Client: The target is a TF-B3 domain-containing protein from Moraceae, possibly just one domain of it.

Target sequence: MAVMIFQKSLKKTDVASRLSFPSKSIKNLPGFEGRNVVHLRVMDKRGSPWRFSCYIRKKGGFRKPVLSGDWHRFVVSKGLSIGDEVRLFKEIDQATGALLHYRVEVTKFNQMRLFGVSIEHAPTIVRM

Starting nanobody, numbered sequentially like the target: ELQLVESGGGLVQAGGSLTVSCAASGFTSSSYLSHWSRQAPGKERELVATISSGGSIFYADTVKGRFTISRDNAKNTLYLQMNSLKPEDTAMYYCARFTLDPNGEDYWGQGTQVTVSG

Predicted complex (target, then binder):
């Protein structure tokens, strides 16, 4: 069973450095247990693992969470740009309620459309 | 050091069945996730199925109801039983094990080819 943690259209700073983590989505992360960081092992659609670190500063009761760790490497690897969409999920074993893993999906935003004409990108061929 | 070796790939007719295996030599000292991924010619690799060391399972939508992931801990072997095979299941199938410890290592096999004709 997939539970969405967040869905976000990337802004300039998200692409340049750390993802500004939606504060309302903190409830979907593991408890921080008095720490200022939690680490997530996240799998992409290719089965590749990424380590995203959610850093939160507790100051006067405010939370200002960001994703760091592999986040920028992920942005570069997927060629992400401003306006692209990222969705983070947790996969739950429906029978046991146990967390299986975290999963990330991306959707590229096409900025090259003209009036009545779509400019299609050639498929990227990935060699192994 | 953990090494993963896939086997059992081959040619099969559409509608047929095939089981691929992944033998691990060595060990990990932490909780881990084992998975099968596949890559067809000219396409990106895609996740197929996962099984945690605790036995929790996930399937990609494209294989749900047709494929079964399992493991035999005594043989340190991961399996993927593939039923109702379609030509679009043709791919190189890779096993992998990644540790849930944020500082742990990840391991990949070399792959086994599955070809579905007809």
């Amino acid at each position: 069973m997939a539970v969405m943690i967040f869905q976000k259209s990337l802004k300039k700073t998200d692409v340049a450095s750390r993802l500004s983590f939606p504060s309302k989505s903190i409830k979907n992360l593991p408890g921080f247990e008095g720490r200022n960081v939690v680490h997530l092992r996240v799998m992409d659609k290719r089965g590749s693992p990424w380590r995203f670190s959610c850093y939160i500063r507790k100051k006067g009761g405010f939370r200002k969470p960001v994703l760091s760790g592999d986040w920028h490497r992920f942005v570069v690897s997927k060629g992400l740009s401003i306006g692209d969409e990222v969705r983070l999920f947790k996969e739950i074993d429906q029978a046991t309620g146990a967390l299986l893993h975290y999963r990330v999906e991306v959707t590229k935003f096409n900025q090259m459309r003209l009036f009545g004409v779509s400019i299609e990108h050639a498929p990227t061929i990935v060699r192994m | 050091e953990l090494q993963l070796v896939e086997s059992g790939g081959g040619l099969v007719q559409a509608g047929g069945s095939l089981t691929v295996s992944c033998a691990a030599s060595g060990f990990t000292s932490s909780s881990y996730l084992s998975h099968w991924s596949r890559q067809a010619p000219g396409k990106e690799r895609e996740l197929v199925a996962t099984i945690s060391s605790g036995g929790s399972i996930f399937y990609a939508d494209t294989v749900k109801g047709r494929f079964t992931i399992s493991r035999d801990n005594a043989k340190n072997t991961l399996y993927l039983q593939m039923n109702s095979l379609k030509p679009e299941d043709t791919a190189m199938y890779y096993c992998a094990r990644f540790t849930l410890d944020p500082n742990g290592e990840d391991y990949w096999g070399q792959g086994t080819q599955v070809t579905v004709s007809g």

Consultant: All structures and outcomes here are computed predictions, not experimental measurements.

Client: Does the nanobody variant with Thr99Ser and Asn103Asp outperform the starting design at binding?

Consultant: No, they are predicted to perform alike, so the start remains the working design. In CDR3, Ser99 gains a backbone hydrogen bond to target Arg41, while Asp103 loses the bond that asparagine makes to target Arg51. The backbone of binder Gly104 bonds to that arginine instead, so gains and losses may cancel.

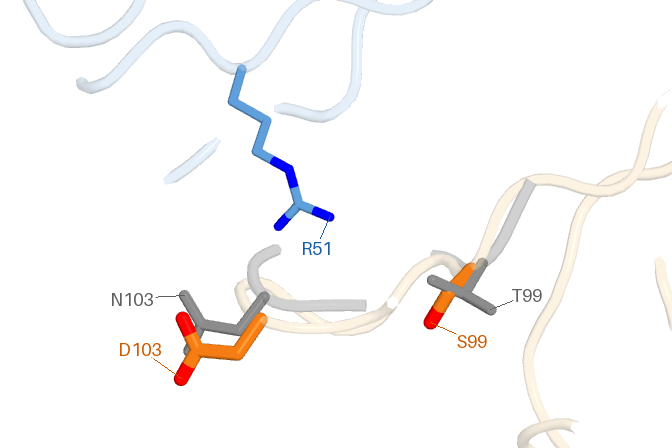
Thr99Ser and Asn103Asp near target Arg51, with old side chains gray, new ones orange and target residues blue. In every panel, a dashed line is a polar contact in that particular model; the description keeps to bonds found in a majority of the models.

Client: Hypothetically, would Phe58Tyr with Phe98Met make binding worse or better?

Consultant: Neither, by prediction, and neither mutation is kept. Tyr58 in CDR2 retains target Glu91 and His101 but loses Leu100. Met98 in CDR3 still lies against target Met43 and Pro49 and adds Arg41, while binder His35 loses its hydrogen bond to target Gly47. Both replacements are bulky and largely nonpolar, which may be why they are tolerated.

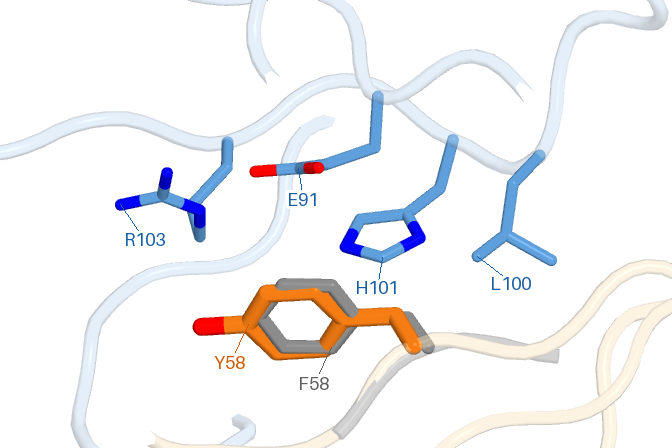
Phe58Tyr beside target Glu91, Leu100, His101 and Arg103.

Client: Is the variant with Thr50Met and Asp101Leu expected to keep, gain or lose binding?

Consultant: It is expected to lose binding and is dropped. Thr50 in CDR2 grazes target Met43, Leu100 and His101, while Asp101 in CDR3 has no stable target contact. Methionine may be too long for that space, but the variant has no reliable bound structure, and either mutation could be responsible.

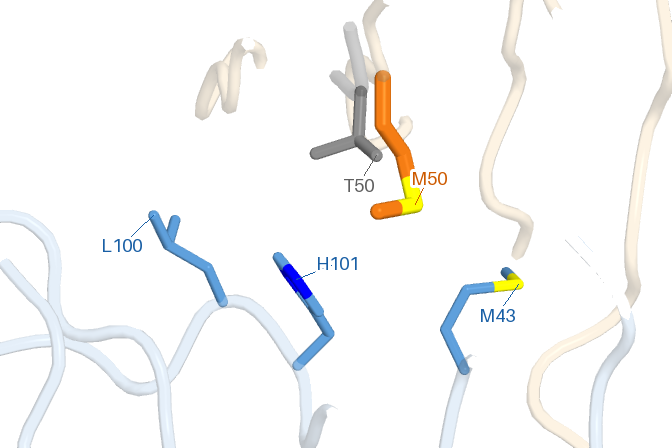
Thr50Met beside target Met43, Leu100 and His101.

Client: Does Leu33Gln with Phe98Ile outperform the working design?

Consultant: No, it is predicted to underperform by a wide margin. Leu33 in CDR1 rests against target Met43, Leu100 and His101, and binder Phe98 against target Met43 and Pro49. The variant cannot be placed with confidence, but a polar glutamine and a smaller, branched isoleucine plausibly suit this greasy surface less well.

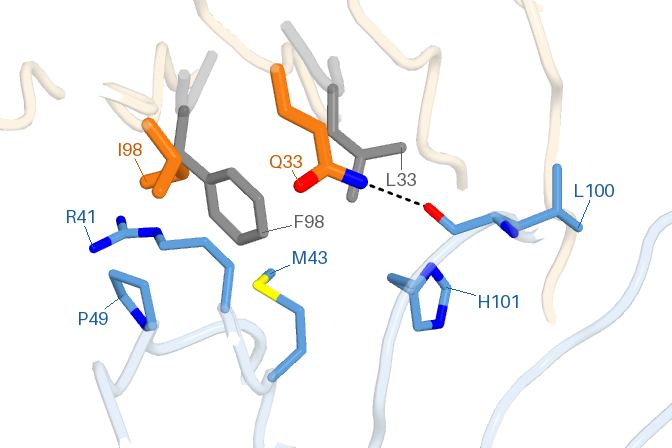
Leu33Gln and Phe98Ile among target Arg41, Met43, Pro49, Leu100 and His101.

Client: Would Ser56Arg with Ile57Asn make this a worse binder or a better one?

Consultant: Worse, according to the predictions. In CDR2, Ser56 hydrogen-bonds to target Asp93 and touches target Leu100, which binder Ile57 only brushes. Arginine could in principle pair with aspartate, but may be too large here. The new contacts are uncertain, so that remains a guess.

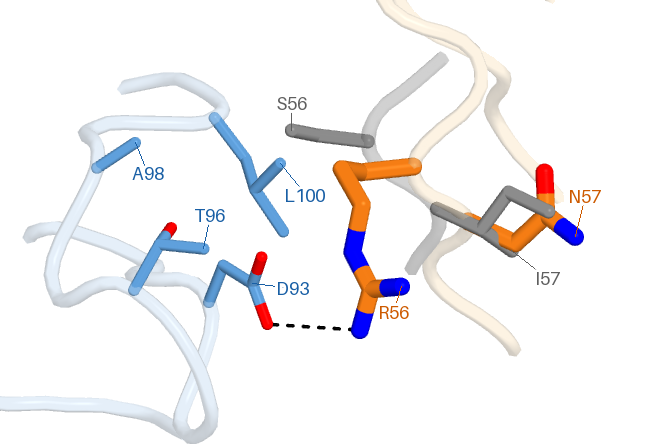
Ser56Arg and Ile57Asn near target Asp93, Thr96, Ala98 and Leu100.

Client: Should I expect Ser56Thr with Thr99Ser to keep, gain or lose binding?

Consultant: Expect it to keep binding, without replacing the working design. Binder Thr56 still touches target Asp93 and Leu100 but loses the hydrogen bond, while binder Ser99 again bonds through its backbone to target Arg41. One bond may compensate for the other.

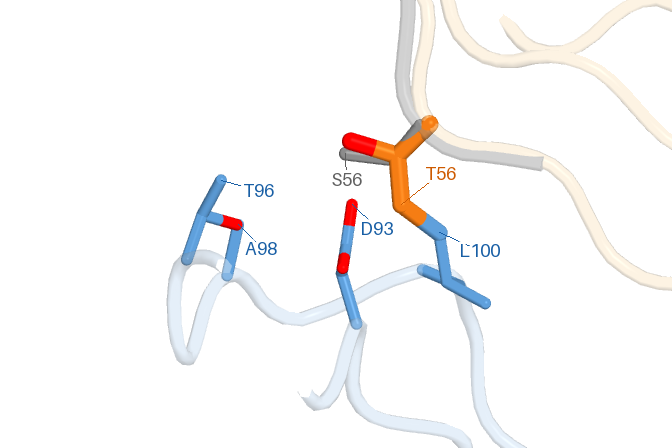
Ser56Thr near target Asp93, Thr96, Ala98 and Leu100.

Client: Does Ser52Leu with Gly104Ser bind better than the working design?

Consultant: No, predicted binding is far worse. Ser52 in CDR2 just reaches target Leu100, and Gly104 in CDR3 just reaches target Arg41. No dependable complex emerges for the variant. Leucine may crowd the interface, or the loop may need glycine's flexibility.

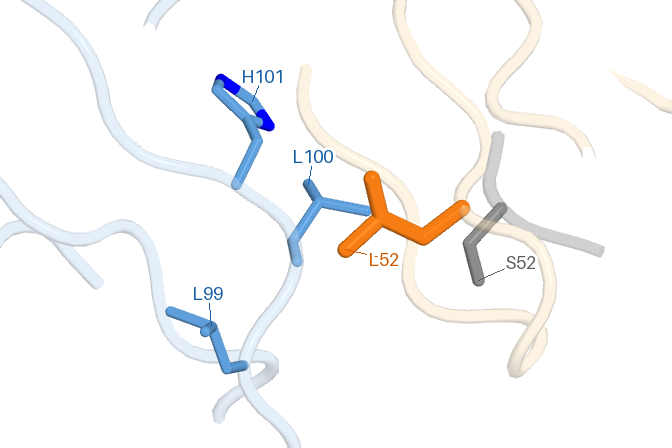
Ser52Leu laid onto the working design's pose, near target Leu99, Leu100 and His101.

Client: Would Ser34Met with Asn103Asp weaken binding or strengthen it?

Consultant: It is predicted to strengthen it greatly, and this becomes the working design. Binder Asp103 turns a hydrogen bond with target Arg51 into a salt bridge. Binder Thr50 gains a hydrogen bond to target His101, and the binder's Phe58 and Phe98 reach target Arg103 and Arg41 respectively, although binder His35 lets go of target Gly47.

Position 34 in CDR1 has no stable target contact before or after. Yet Asn103Asp brings no salt bridge or gain when paired with Thr99Ser, so Met34 may help indirectly by settling the loops.

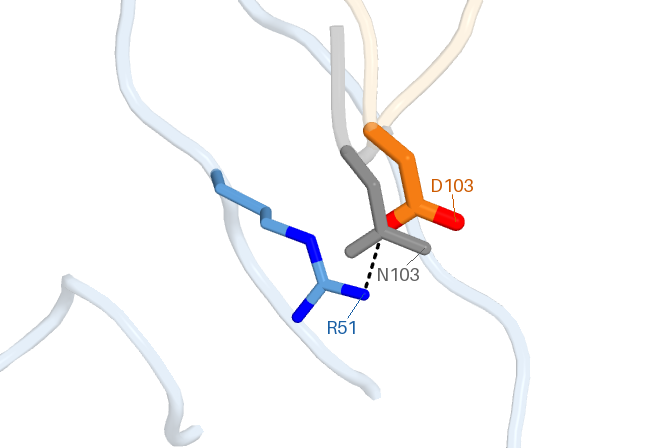
Asn103Asp beside target Arg51.

Client: Does Ser52Gly with Glu105Asp outperform this new working design?

Consultant: Yes, it is predicted to, and both mutations carry forward. Before and after, binder position 52 only skims target Leu100, and position 105 in CDR3 only skims target Arg41. Binder Gly104 gains a backbone hydrogen bond to that arginine, while binder Ser56 loses its packing against target Asp93. These small shifts do not clearly explain the gain.

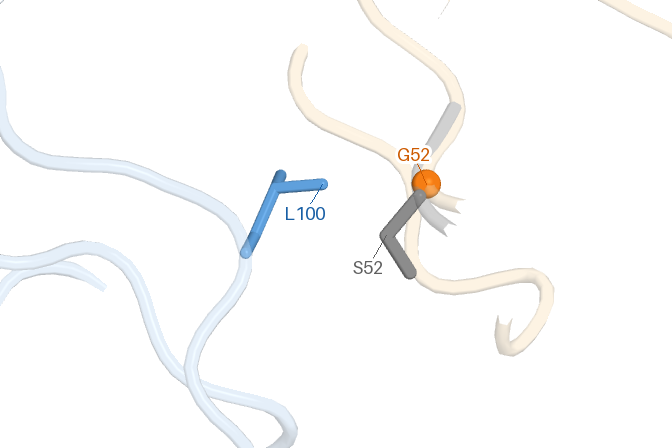
Ser52Gly beside target Leu100.

Client: Hypothetically, would Phe98Thr with Thr99Ile make binding worse or better?

Consultant: Far worse, as modelled, with no trustworthy bound arrangement. Binder Phe98 spans target Arg41, Met43 and Pro49, and binder Thr99 touches that arginine and bonds to it through the backbone. A small threonine probably cannot replace the ring, though isoleucine may contribute to the loss.

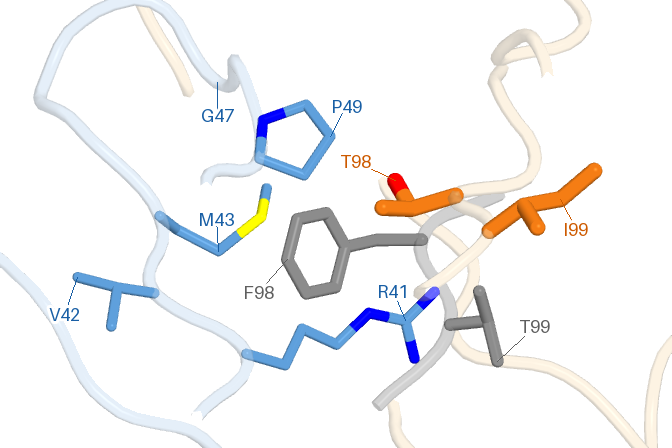
Phe98Thr and Thr99Ile near target Arg41, Met43 and Pro49.

Client: Is Ser56Gly with Phe98Leu expected to keep, gain or lose binding?

Consultant: A large loss is expected. Binder Leu98 holds only target Met43, giving up Arg41 and Pro49. Binder Gly56 bonds to target Asp93 through its backbone but leaves target Leu100. The binder's His35, Leu47 and Thr50 all come away from target Met43, and a new backbone bond from binder Asp101 to target Arg41 apparently cannot offset so much lost packing.

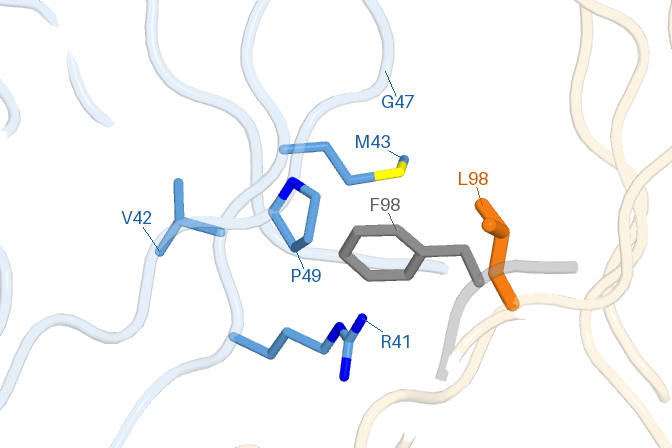
Phe98Leu near target Arg41, Met43 and Pro49.

Client: Does Thr50His with Phe58Tyr outperform the working design?

Consultant: No, its predicted binding falls far short. Binder Thr50 contacts target Met43 and His101, and binder Phe58 lies against target Glu91, His101 and Arg103; neither replacement keeps a stable contact. The binder's framework Glu44 and Arg45 also lose contacts at target Arg46 and Ser48, while CDR3 finds new ones, suggesting a shifted nanobody. Since Tyr58 is tolerated in an earlier background, the bulkier histidine is the likelier cause.

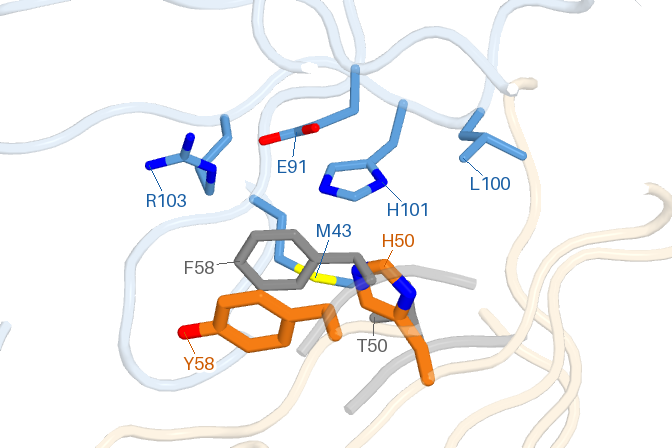
Thr50His and Phe58Tyr among target Met43, Glu91, Leu100, His101 and Arg103.

Client: Would Phe58Lys with Phe98Asp make this binder worse or better?

Consultant: Much worse, by prediction. The two binder rings cover target Glu91, His101 and Arg103 on one side and Arg41, Met43 and Pro49 on the other. Each new charge has an opposite charge nearby, yet no convincing complex results, which suggests that these sites favor broad packing over charge pairing.

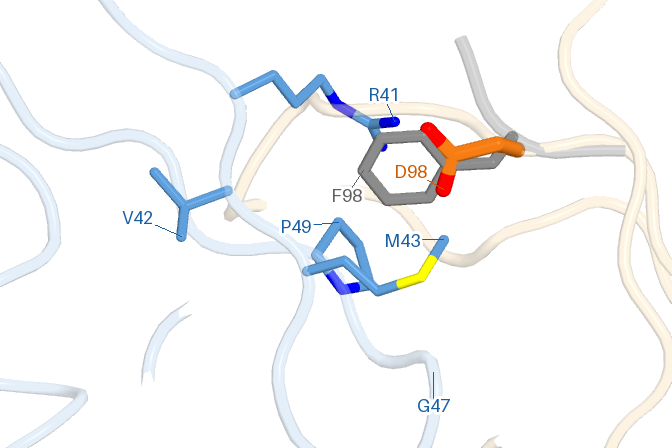
Phe98Asp laid onto the working design's pose, near target Arg41, Met43 and Pro49.

Client: Should Thr99Ser with Asp105Glu keep, gain or lose binding?

Consultant: It is predicted to gain binding and becomes the working design. Binder Ser99 keeps the backbone bond to target Arg41 but sheds threonine's packing, and the restored Glu105 still only grazes that arginine. Binder Pro102 also stops packing against target Arg51. The contacts do not explain the improvement, and the earlier pairs containing Thr99Ser are neutral.

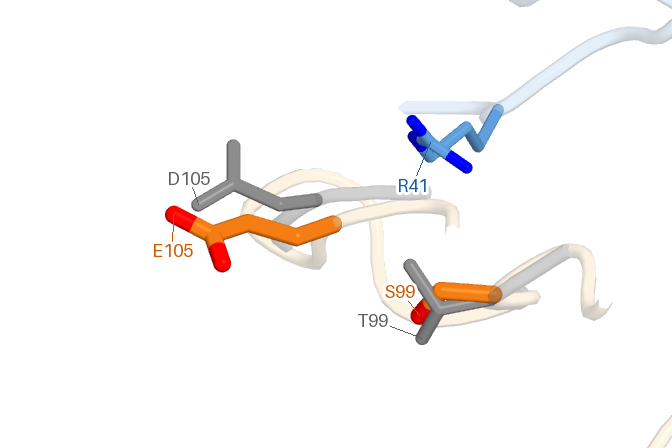
Thr99Ser and Asp105Glu beside target Arg41.

Client: Does Leu33Trp with Asp101Glu outperform that design?

Consultant: No, it is predicted to underperform badly. Binder Leu33 fits against target Leu100 and His101, while binder Asp101 hardly meets target Arg41. Tryptophan may overfill the leucine's space, but the variant's placement is too uncertain to tell.

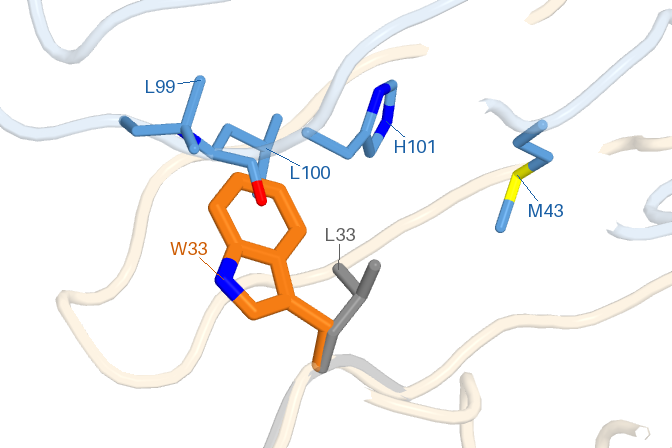
Leu33Trp laid onto the working design's pose, near target Met43, Leu99, Leu100 and His101.

Client: Would Thr50Val with Phe58Met make binding worse or better?

Consultant: Far worse in the predictions, with no reliable new contacts to inspect. Valine lacks the hydroxyl that probably links binder Thr50 to target His101, and methionine lacks the flat ring that binder Phe58 sets against target Glu91, His101 and Arg103. Either loss could matter.

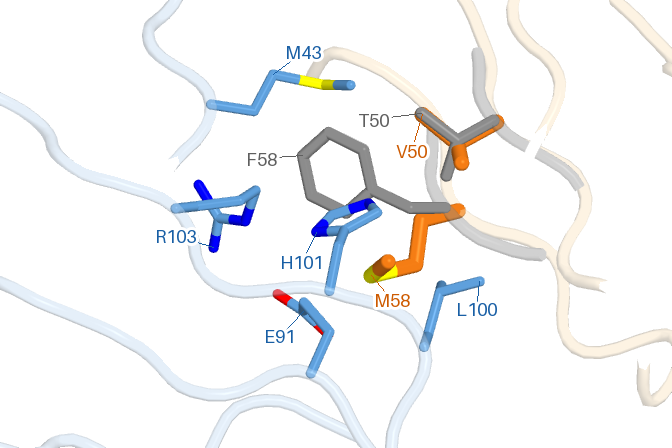
Thr50Val and Phe58Met laid onto the working design's pose, near target Met43, Glu91, His101 and Arg103.

Client: Which design is best overall?

Consultant: The one carrying Ser34Met, Ser52Gly, Thr99Ser and Asn103Asp, which is predicted to bind far better than the start and has a confidently modelled interface.

Its sequence: ELQLVESGGGLVQAGGSLTVSCAASGFTSSSYLMHWSRQAPGKERELVATIGSGGSIFYADTVKGRFTISRDNAKNTLYLQMNSLKPEDTAMYYCARFSLDPDGEDYWGQGTQVTVSG

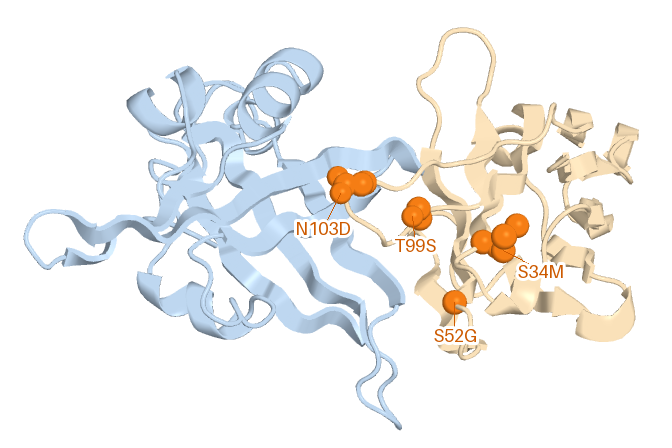
The whole final complex, with the target pale blue, the binder pale orange and side chains that differ from the start as orange spheres.

Client: What does this target want from a binder?

Consultant: The predictions favor nonpolar packing around target Met43 and His101. On the binder, that means leucine at 33, threonine at 50 for packing and a hydrogen bond, an aromatic ring at 58 and phenylalanine at 98, where methionine is tolerated in one pairing. They also favor binder Asp103 and Asp106 opposite target Arg51 and Arg41, a small hydroxyl side chain at binder position 56, and framework Glu44, Arg45 and Leu47 along the target stretch from Lys45 to Ser48. The binder's Met34, Gly52 and Ser99 accompany gains, though their separate roles are unresolved.

Because every variant pairs two mutations, what to avoid is an inference: extra bulk at binder positions 33, 50, 52 and 56, charges in place of the rings at 58 and 98, and shorter, branched side chains at 98.